# Exploring a nanobody interface with ribosomal protein uL29

The target is large ribosomal subunit protein uL29 from a Candidatus Aminicenantes bacterium, and the binder is a nanobody. Every structure and binding effect described here is a computed prediction, not a measurement.

Target sequence: MKAKEIRAMPQSEIESKISEFQDKLFKQRIQKSLGQTENPYKIKQTKKDIARLLTILAEKRSENGESEPNTKNTPTGKEK

Starting nanobody: QVQLVESGGGSVQAGGSLRLSCAASGVVADSTGIGWFRQAPGKQREFVAAIDFEFSVWYYADSVKGRFTITRDNAKNTMYLQMDSLKPEDTAVYYCNATEEDGDAISFFYWGQGTQVTVSS

A model of the two together, with the target as the first chain:
């Protein structure tokens, strides 16, 4: 995804996209660990897209004066 | 170098429980996750459960959700898989796995030797 496309998105849509791409990255890693697909360009591209989404989300949150977006150190985390 | 050793396998009746352990002899400084896979006779190895350390997310295969729980004891450098409400379909060799990735998404996988789980009806 291009940075300008991400900046045009509302914050809630950016957050949803991050979750979607985290799941995509996980599935790509599982496929690679099982020897089913080994196109490293796909994994690398997904990692770049997540990094862009996180960077722009942090910019939008800073503009709005929001607190830290990081997941807190909770014992359960999120199940997916 | 990471070495993984599974233990805790065995035979139980359907509806029973087992707890698998995976002891690591080293920690990958840049580990992205640790998890469990299984391979039943005549089938391909399949994903069971994992902890993604990068995003602090737990993943479970649909076939085990609500029955299996992955946990970690950092003090003992050990990961656990609690398996409840076991079914004959869960019969497999269970493998512990650790994953290391660099910044270019080059993946290195470390596998244990496997531990047999047999669930009788």
């Amino acid at each position: 995804m291009k940075a300008k496309e991400i900046r045009a998105m509302p914050q809630s849509e950016i957050e949803s996209k991050i979750s979607e791409f985290q799941d995509k990255l996980f599935k790509q890693r599982i496929q690679k660990s099982l020897g089913q697909t080994e196109n490293p360009y796909k994994i690398k591209q997904t990692k770049k897209d997540i990094a862009r989404l996180l960077t722009i989300l942090a910019e939008k949150r800073s503009e709005n004066g929001e607190s830290e977006p990081n997941t807190k150190n909770t014992p359960t985390g999120k199940e997916k | 170098q990471v070495q993984l050793v599974e233990s805790g396998g065995g035979s139980v009746q359907a509806g029973g429980s087992l707890r698998l352990s995976c002891a690591a002899s080293g920690v990958v400084a840049d580990s992205t996750g640790i998890g469990w896979f299984r391979q039943a006779p005549g089938k391909q190895r399949e994903f069971v459960a994992a902890i993604d350390f990068e995003f602090s997310v737990w993943y479970y295969a649909d076939s085990v959700k609500g029955r299996f729980t992955i946990t970690r004891d950092n003090a003992k450098n050990t990961m656990y898989l609690q398996m409840d409400s076991l079914k004959p379909e869960d019969t497999a060799v269970y493998y512990c796995n650790a994953t290391e990735e660099d910044g270019d998404a080059i993946s290195f996988f470390y596998w244990g030797q496997g531990t047999q789980v047999t669930v009788s009806s």

Residues are numbered sequentially along each chain, without an antibody numbering scheme.

The starting design lays framework residues F37, R45 and F47 over a hydrophobic patch formed by the target's F26, I30 and L34. Its CDR2 loop reaches the target's Q22, D23, I50 and C-terminal tail, while CDR3 meets K32 and S33. Binder E54 and E101 form salt bridges with target R29, and E101 also pairs with K47. Each candidate is compared with the parent, the best design so far.

## 1. W58T and Y59I

What happens when neighboring CDR2 aromatics are swapped, W58T and Y59I?

Prediction: Affinity is much lower, and the parent stays. Binder W58 lies along the target's tail, while Y59 hydrogen-bonds to target D23 and packs against F26. The smaller replacements yield no reliable pose, and either could be responsible.

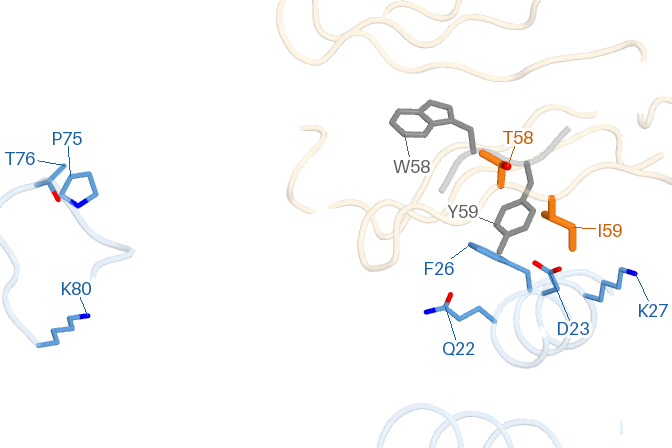
W58T and Y59I near target D23, F26 and T76, with old side chains gray, new ones orange and target residues blue. These views use one predicted model apiece and draw its polar contacts as dashes; the text goes by what most predictions agree on, which may be fewer bonds.

## 2. A105T

Does A105T, which adds a hydroxyl in CDR3, make a difference?

Prediction: Affinity is about the same, so the swap is not kept. The alanine only grazes target K32 and K47. Threonine brings a backbone hydrogen bond with K32, and binder S56 and D104 gain contacts too, yet these add no clear benefit.

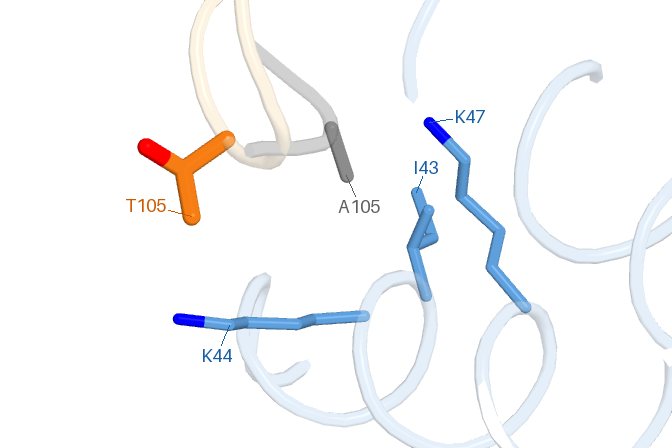
A105T beside target I43, K44 and K47.

## 3. D104P and F109P

How does CDR3 respond to the prolines of D104P and F109P?

Prediction: Affinity is lower, and the pair is dropped. Binder D104 has no steady target contact, whereas F109 rests on target K32 and S33. The candidate's placement is uncertain. Proline restricts the backbone, so either swap may distort the loop.

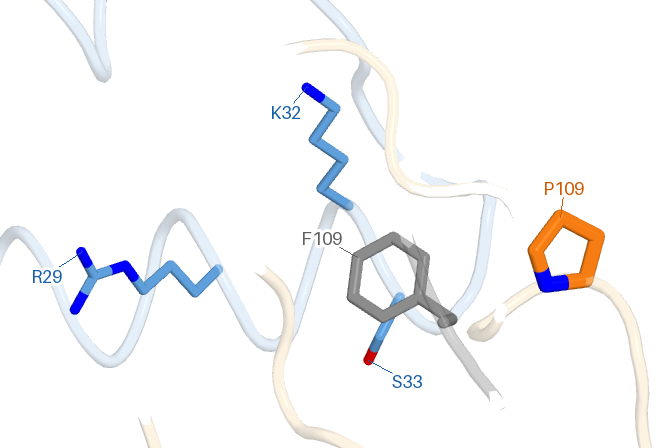
F109P, laid onto the parent's pose, with target R29, K32 and S33.

## 4. Y59F and D104S

What follows from pairing Y59F in CDR2 with D104S in CDR3?

Prediction: The pair has lower affinity and is set aside. Phenylalanine keeps the ring but lacks the hydroxyl for bonding to target D23, and serine replaces a binder residue with no steady contact. No dependable pose emerges, and this candidate cannot separate the effects.

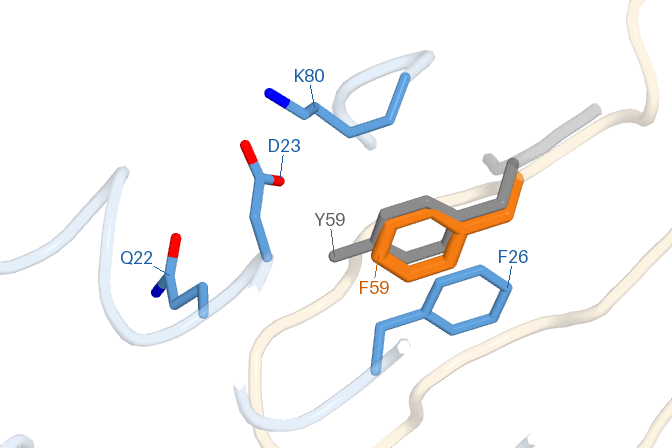
Y59F among target Q22, D23, F26 and K80.

## 5. W58H and Y59V

Can CDR2 take histidine and valine, as W58H and Y59V?

Prediction: Affinity is far lower, leaving the parent in place. Histidine offers the target's tail a smaller ring, and valine has neither tyrosine's ring for target F26 nor its hydroxyl for D23. These are plausible losses, but the new pose is too uncertain to confirm them.

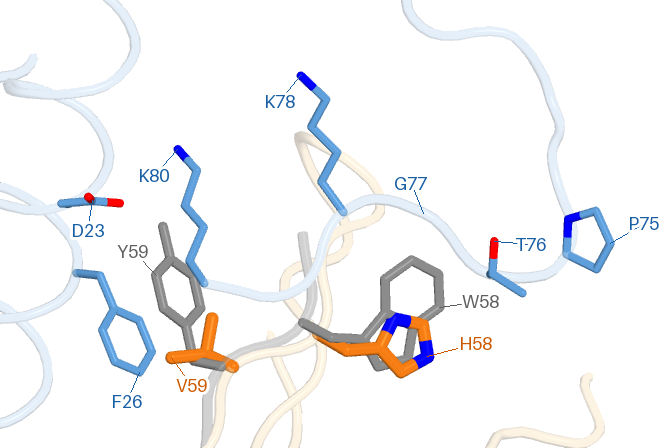
W58H and Y59V, laid onto the parent's pose, near target D23, F26, T76 and K80.

## 6. S107R

What does S107R do in CDR3?

Prediction: Affinity is lower, so serine stays. It sits against target K32, whereas the arginine candidate finds no convincing placement. A long, positive side chain may crowd or repel that lysine.

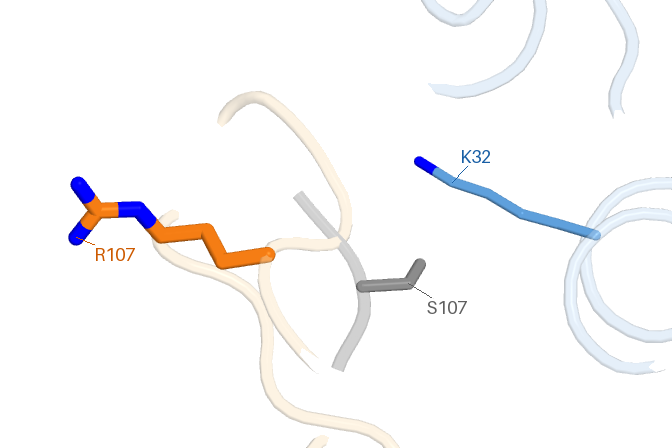
S107R next to target K32.

## 7. T32D

In CDR1, how does T32D fare?

Prediction: Lower affinity rules this swap out. The threonine packs against target R29, and although aspartate could in principle pair with arginine, no trustworthy pose results. Binder E54 and E101 already engage R29, so another acid may be poorly accommodated.

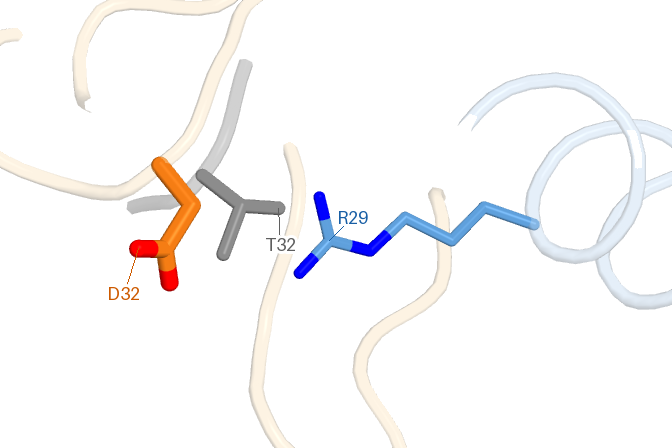
T32D next to target R29.

## 8. Y59F

What does Y59F do by itself?

Prediction: Affinity is lower, and tyrosine is retained. The pose becomes uncertain even without the D104S of candidate 4. Since only a hydroxyl is removed, its hydrogen bond to target D23 probably matters.

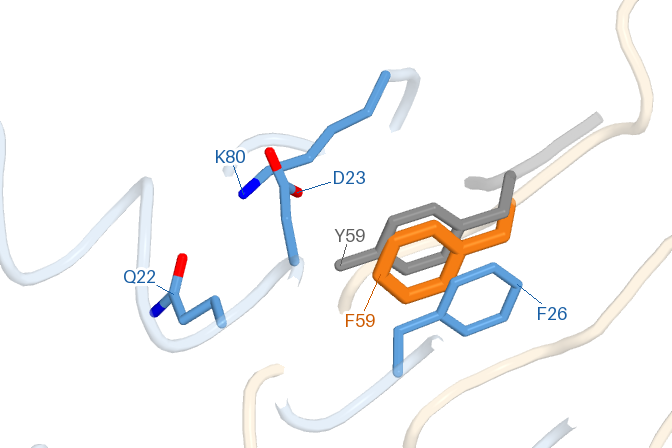
Y59F with target Q22, D23, F26 and K80.

## 9. F55V

How does F55V, a smaller hydrophobic residue in CDR2, compare?

Prediction: Affinity is much lower, and the parent is unchanged. The phenylalanine packs against target Q22 and I50, while valine gives no reliable pose. The ring's shape and reach probably suit this space.

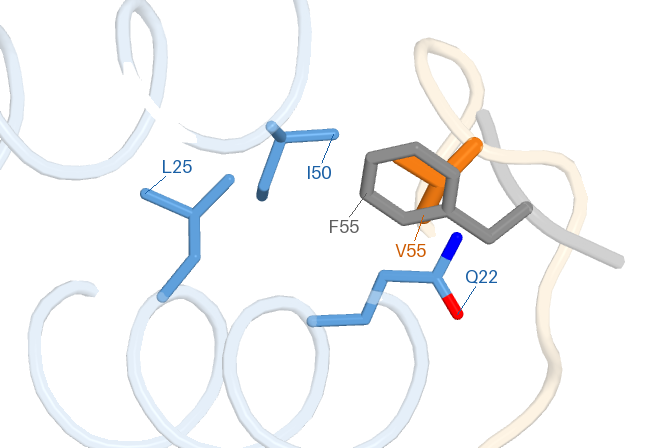
F55V facing target Q22, L25 and I50.

## 10. F109D

What comes of exchanging a CDR3 ring for an acid with F109D?

Prediction: Affinity is higher, and this candidate becomes the parent. Phenylalanine lay against target K32 and S33. Aspartate gives up the K32 contact but stays against S33 and hydrogen-bonds to it. A polar partner seems to suit the serine's hydroxyl better than a ring does.

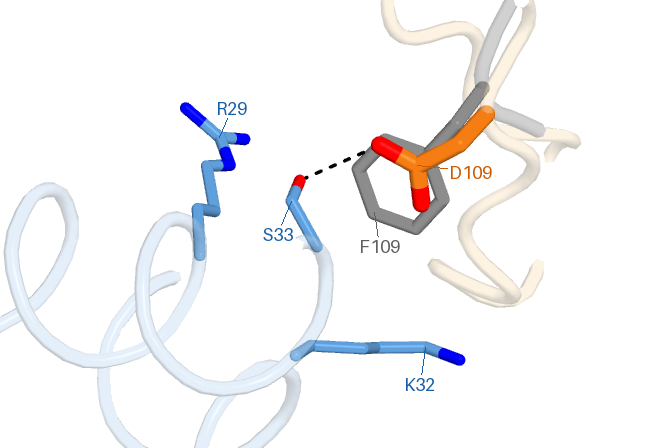
F109D near target R29, K32 and S33.

## 11. D52S

What is the effect of D52S in CDR2?

Prediction: Affinity is essentially unchanged, so the parent stands. Its D52 forms a salt bridge with target R29. Serine makes no steady contact, while binder T32 gains packing on R29. The bridge appears dispensable, perhaps because the arginine has other acidic partners.

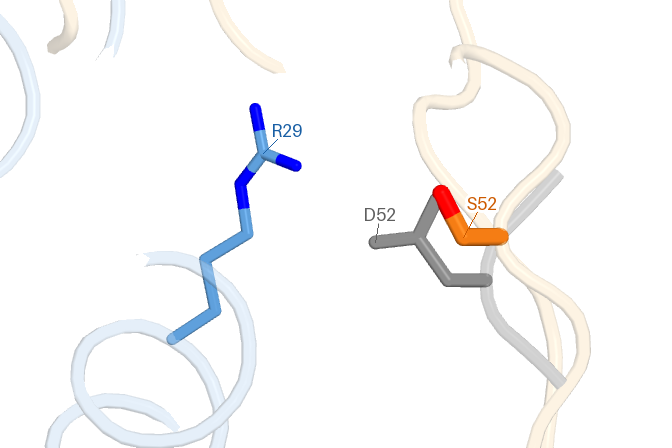
D52S beside target R29.

## 12. Y59S

What if Y59S keeps a hydroxyl in CDR2 but removes the ring?

Prediction: Affinity is lower, and the swap is discarded. Serine still touches target F26 but loses the hydrogen bond to D23. Binder F47 also leaves F26, although F37 and D52 gain contacts. Together with Y59F, this suggests that the position needs a hydroxyl held at tyrosine's reach.

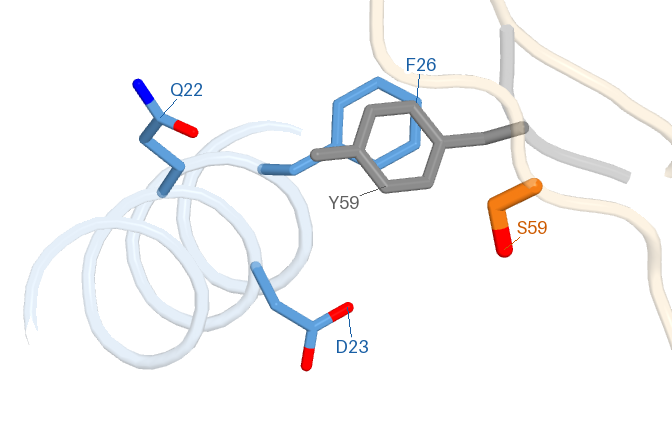
Y59S with target Q22, D23 and F26.

## 13. F55W and N97S

How do F55W in CDR2 and N97S in CDR3 work together?

Prediction: This candidate has far lower affinity and is not kept. The parent's F55 nestles among target Q22, L25 and I50, while its N97 only brushes S33. Tryptophan may be too bulky, but the pose is unresolved and N97S could contribute.

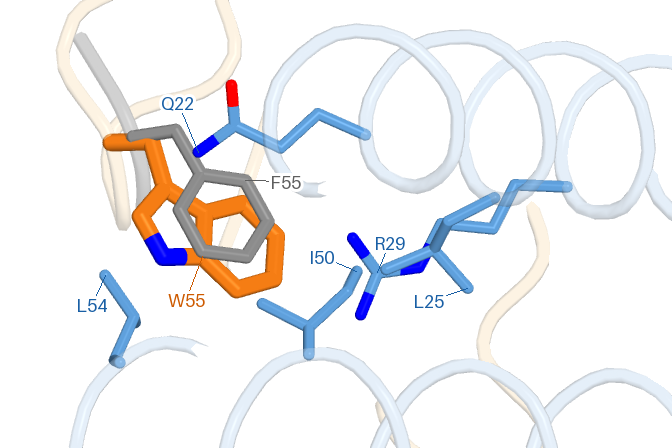
F55W, laid onto the parent's pose, near target Q22, L25 and I50.

## 14. V57K

What happens when V57K puts a positive charge in CDR2?

Prediction: Affinity is higher, making this the new parent. Valine packed against K80 in the target's tail. The pose now shifts, and lysine forms a salt bridge with target D23, hydrogen-bonds to S19 and Q22, and packs along Q22. Its length and charge likely suit this polar stretch of helix.

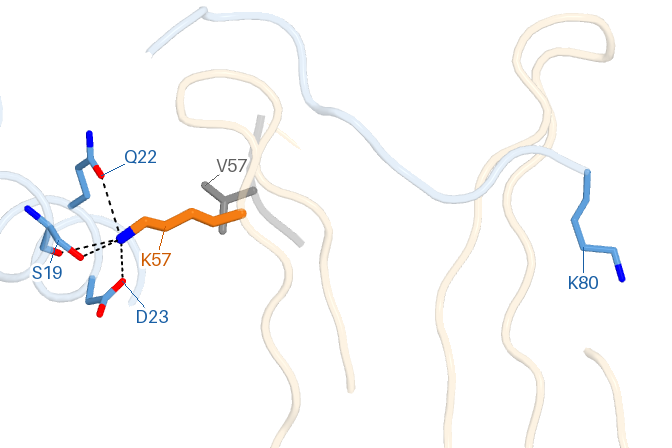
V57K with target S19, Q22, D23 and K80.

## 15. T32I and A105D

What results from combining T32I in CDR1 with A105D in CDR3?

Prediction: Higher affinity carries both swaps forward. Threonine had only a glancing contact with target R29 in the parent, whereas isoleucine packs against it, plausibly along the arginine's hydrocarbon stem. Binder position 105 trades packing on target K44 for a salt bridge with K47. Either change, or both, could supply the gain.

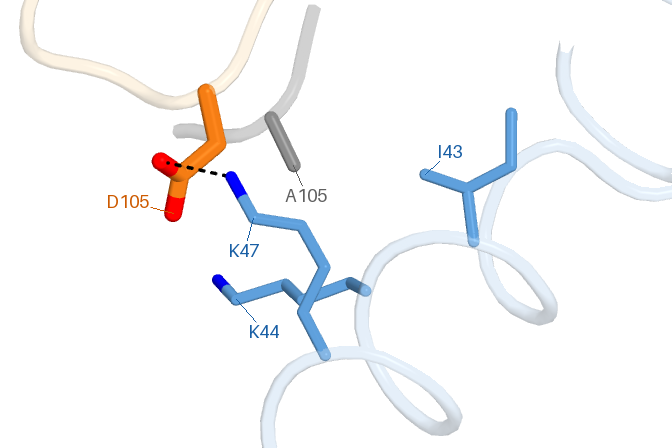
A105D beside target I43, K44 and K47.

## 16. G33I and T99I

How does the interface respond to G33I in CDR1 and T99I in CDR3?

Prediction: Affinity is higher, and both swaps are kept. Glycine had no steady contact, but in the shifted pose binder I33 packs against target F26 and R29. Binder T99 skimmed target S33, and I99 lightly touches R29, I30 and S33. Extra hydrophobic coverage may explain the gain, though neither swap is tested alone.

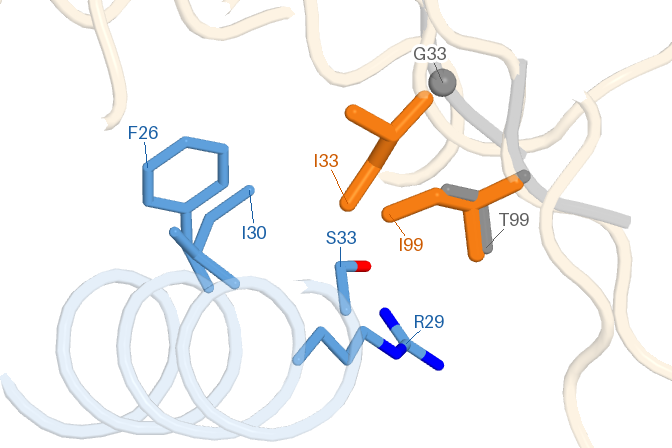
G33I and T99I, with the old binder laid onto the new pose, near target F26, R29, I30 and S33.

## The resulting design

Candidate 16 is the best overall, carrying T32I, G33I, V57K, T99I, A105D and F109D. Its interface is confidently modelled, and its predicted affinity is far higher than the starting design's.

Final nanobody: QVQLVESGGGSVQAGGSLRLSCAASGVVADSIIIGWFRQAPGKQREFVAAIDFEFSKWYYADSVKGRFTITRDNAKNTMYLQMDSLKPEDTAVYYCNAIEEDGDDISFDYWGQGTQVTVSS

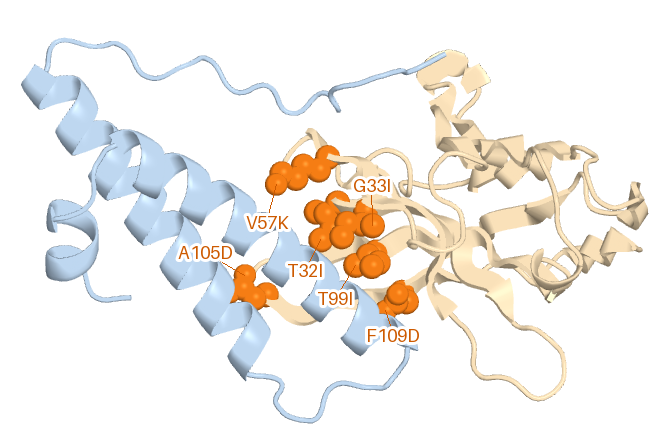
The final complex, with the target pale blue, the binder pale orange and side chains that differ from the start as orange spheres.

## What this target wants

The predictions favor hydrophobic cover over the target's F26, I30 and L34. Binder F37, R45, F47 and A50 provide it, though none is varied here. Isoleucines at binder positions 32 and 33 extend that packing along target R29, each introduced alongside another swap.

In CDR2, the predictions favor phenylalanine at 55 against target Q22, L25 and I50, lysine at 57 for S19, Q22 and D23, and tyrosine at 59 to span F26 and D23. Elsewhere, aspartate at binder 109 suits target S33, and small, polar S107 hydrogen-bonds to K32. Binder E54, E101 and D105 meet the positive charges of target R29 and K47.

The predictions argue against shrinking binder F55, removing Y59's hydroxyl or ring, or placing arginine at 107 or aspartate at 32. The CDR3 prolines, W58 replacements and F55W also warrant caution, although they appear only in paired swaps. Opposite charge alone is no guarantee of higher predicted affinity: a side chain also needs the room and reach to meet its partner.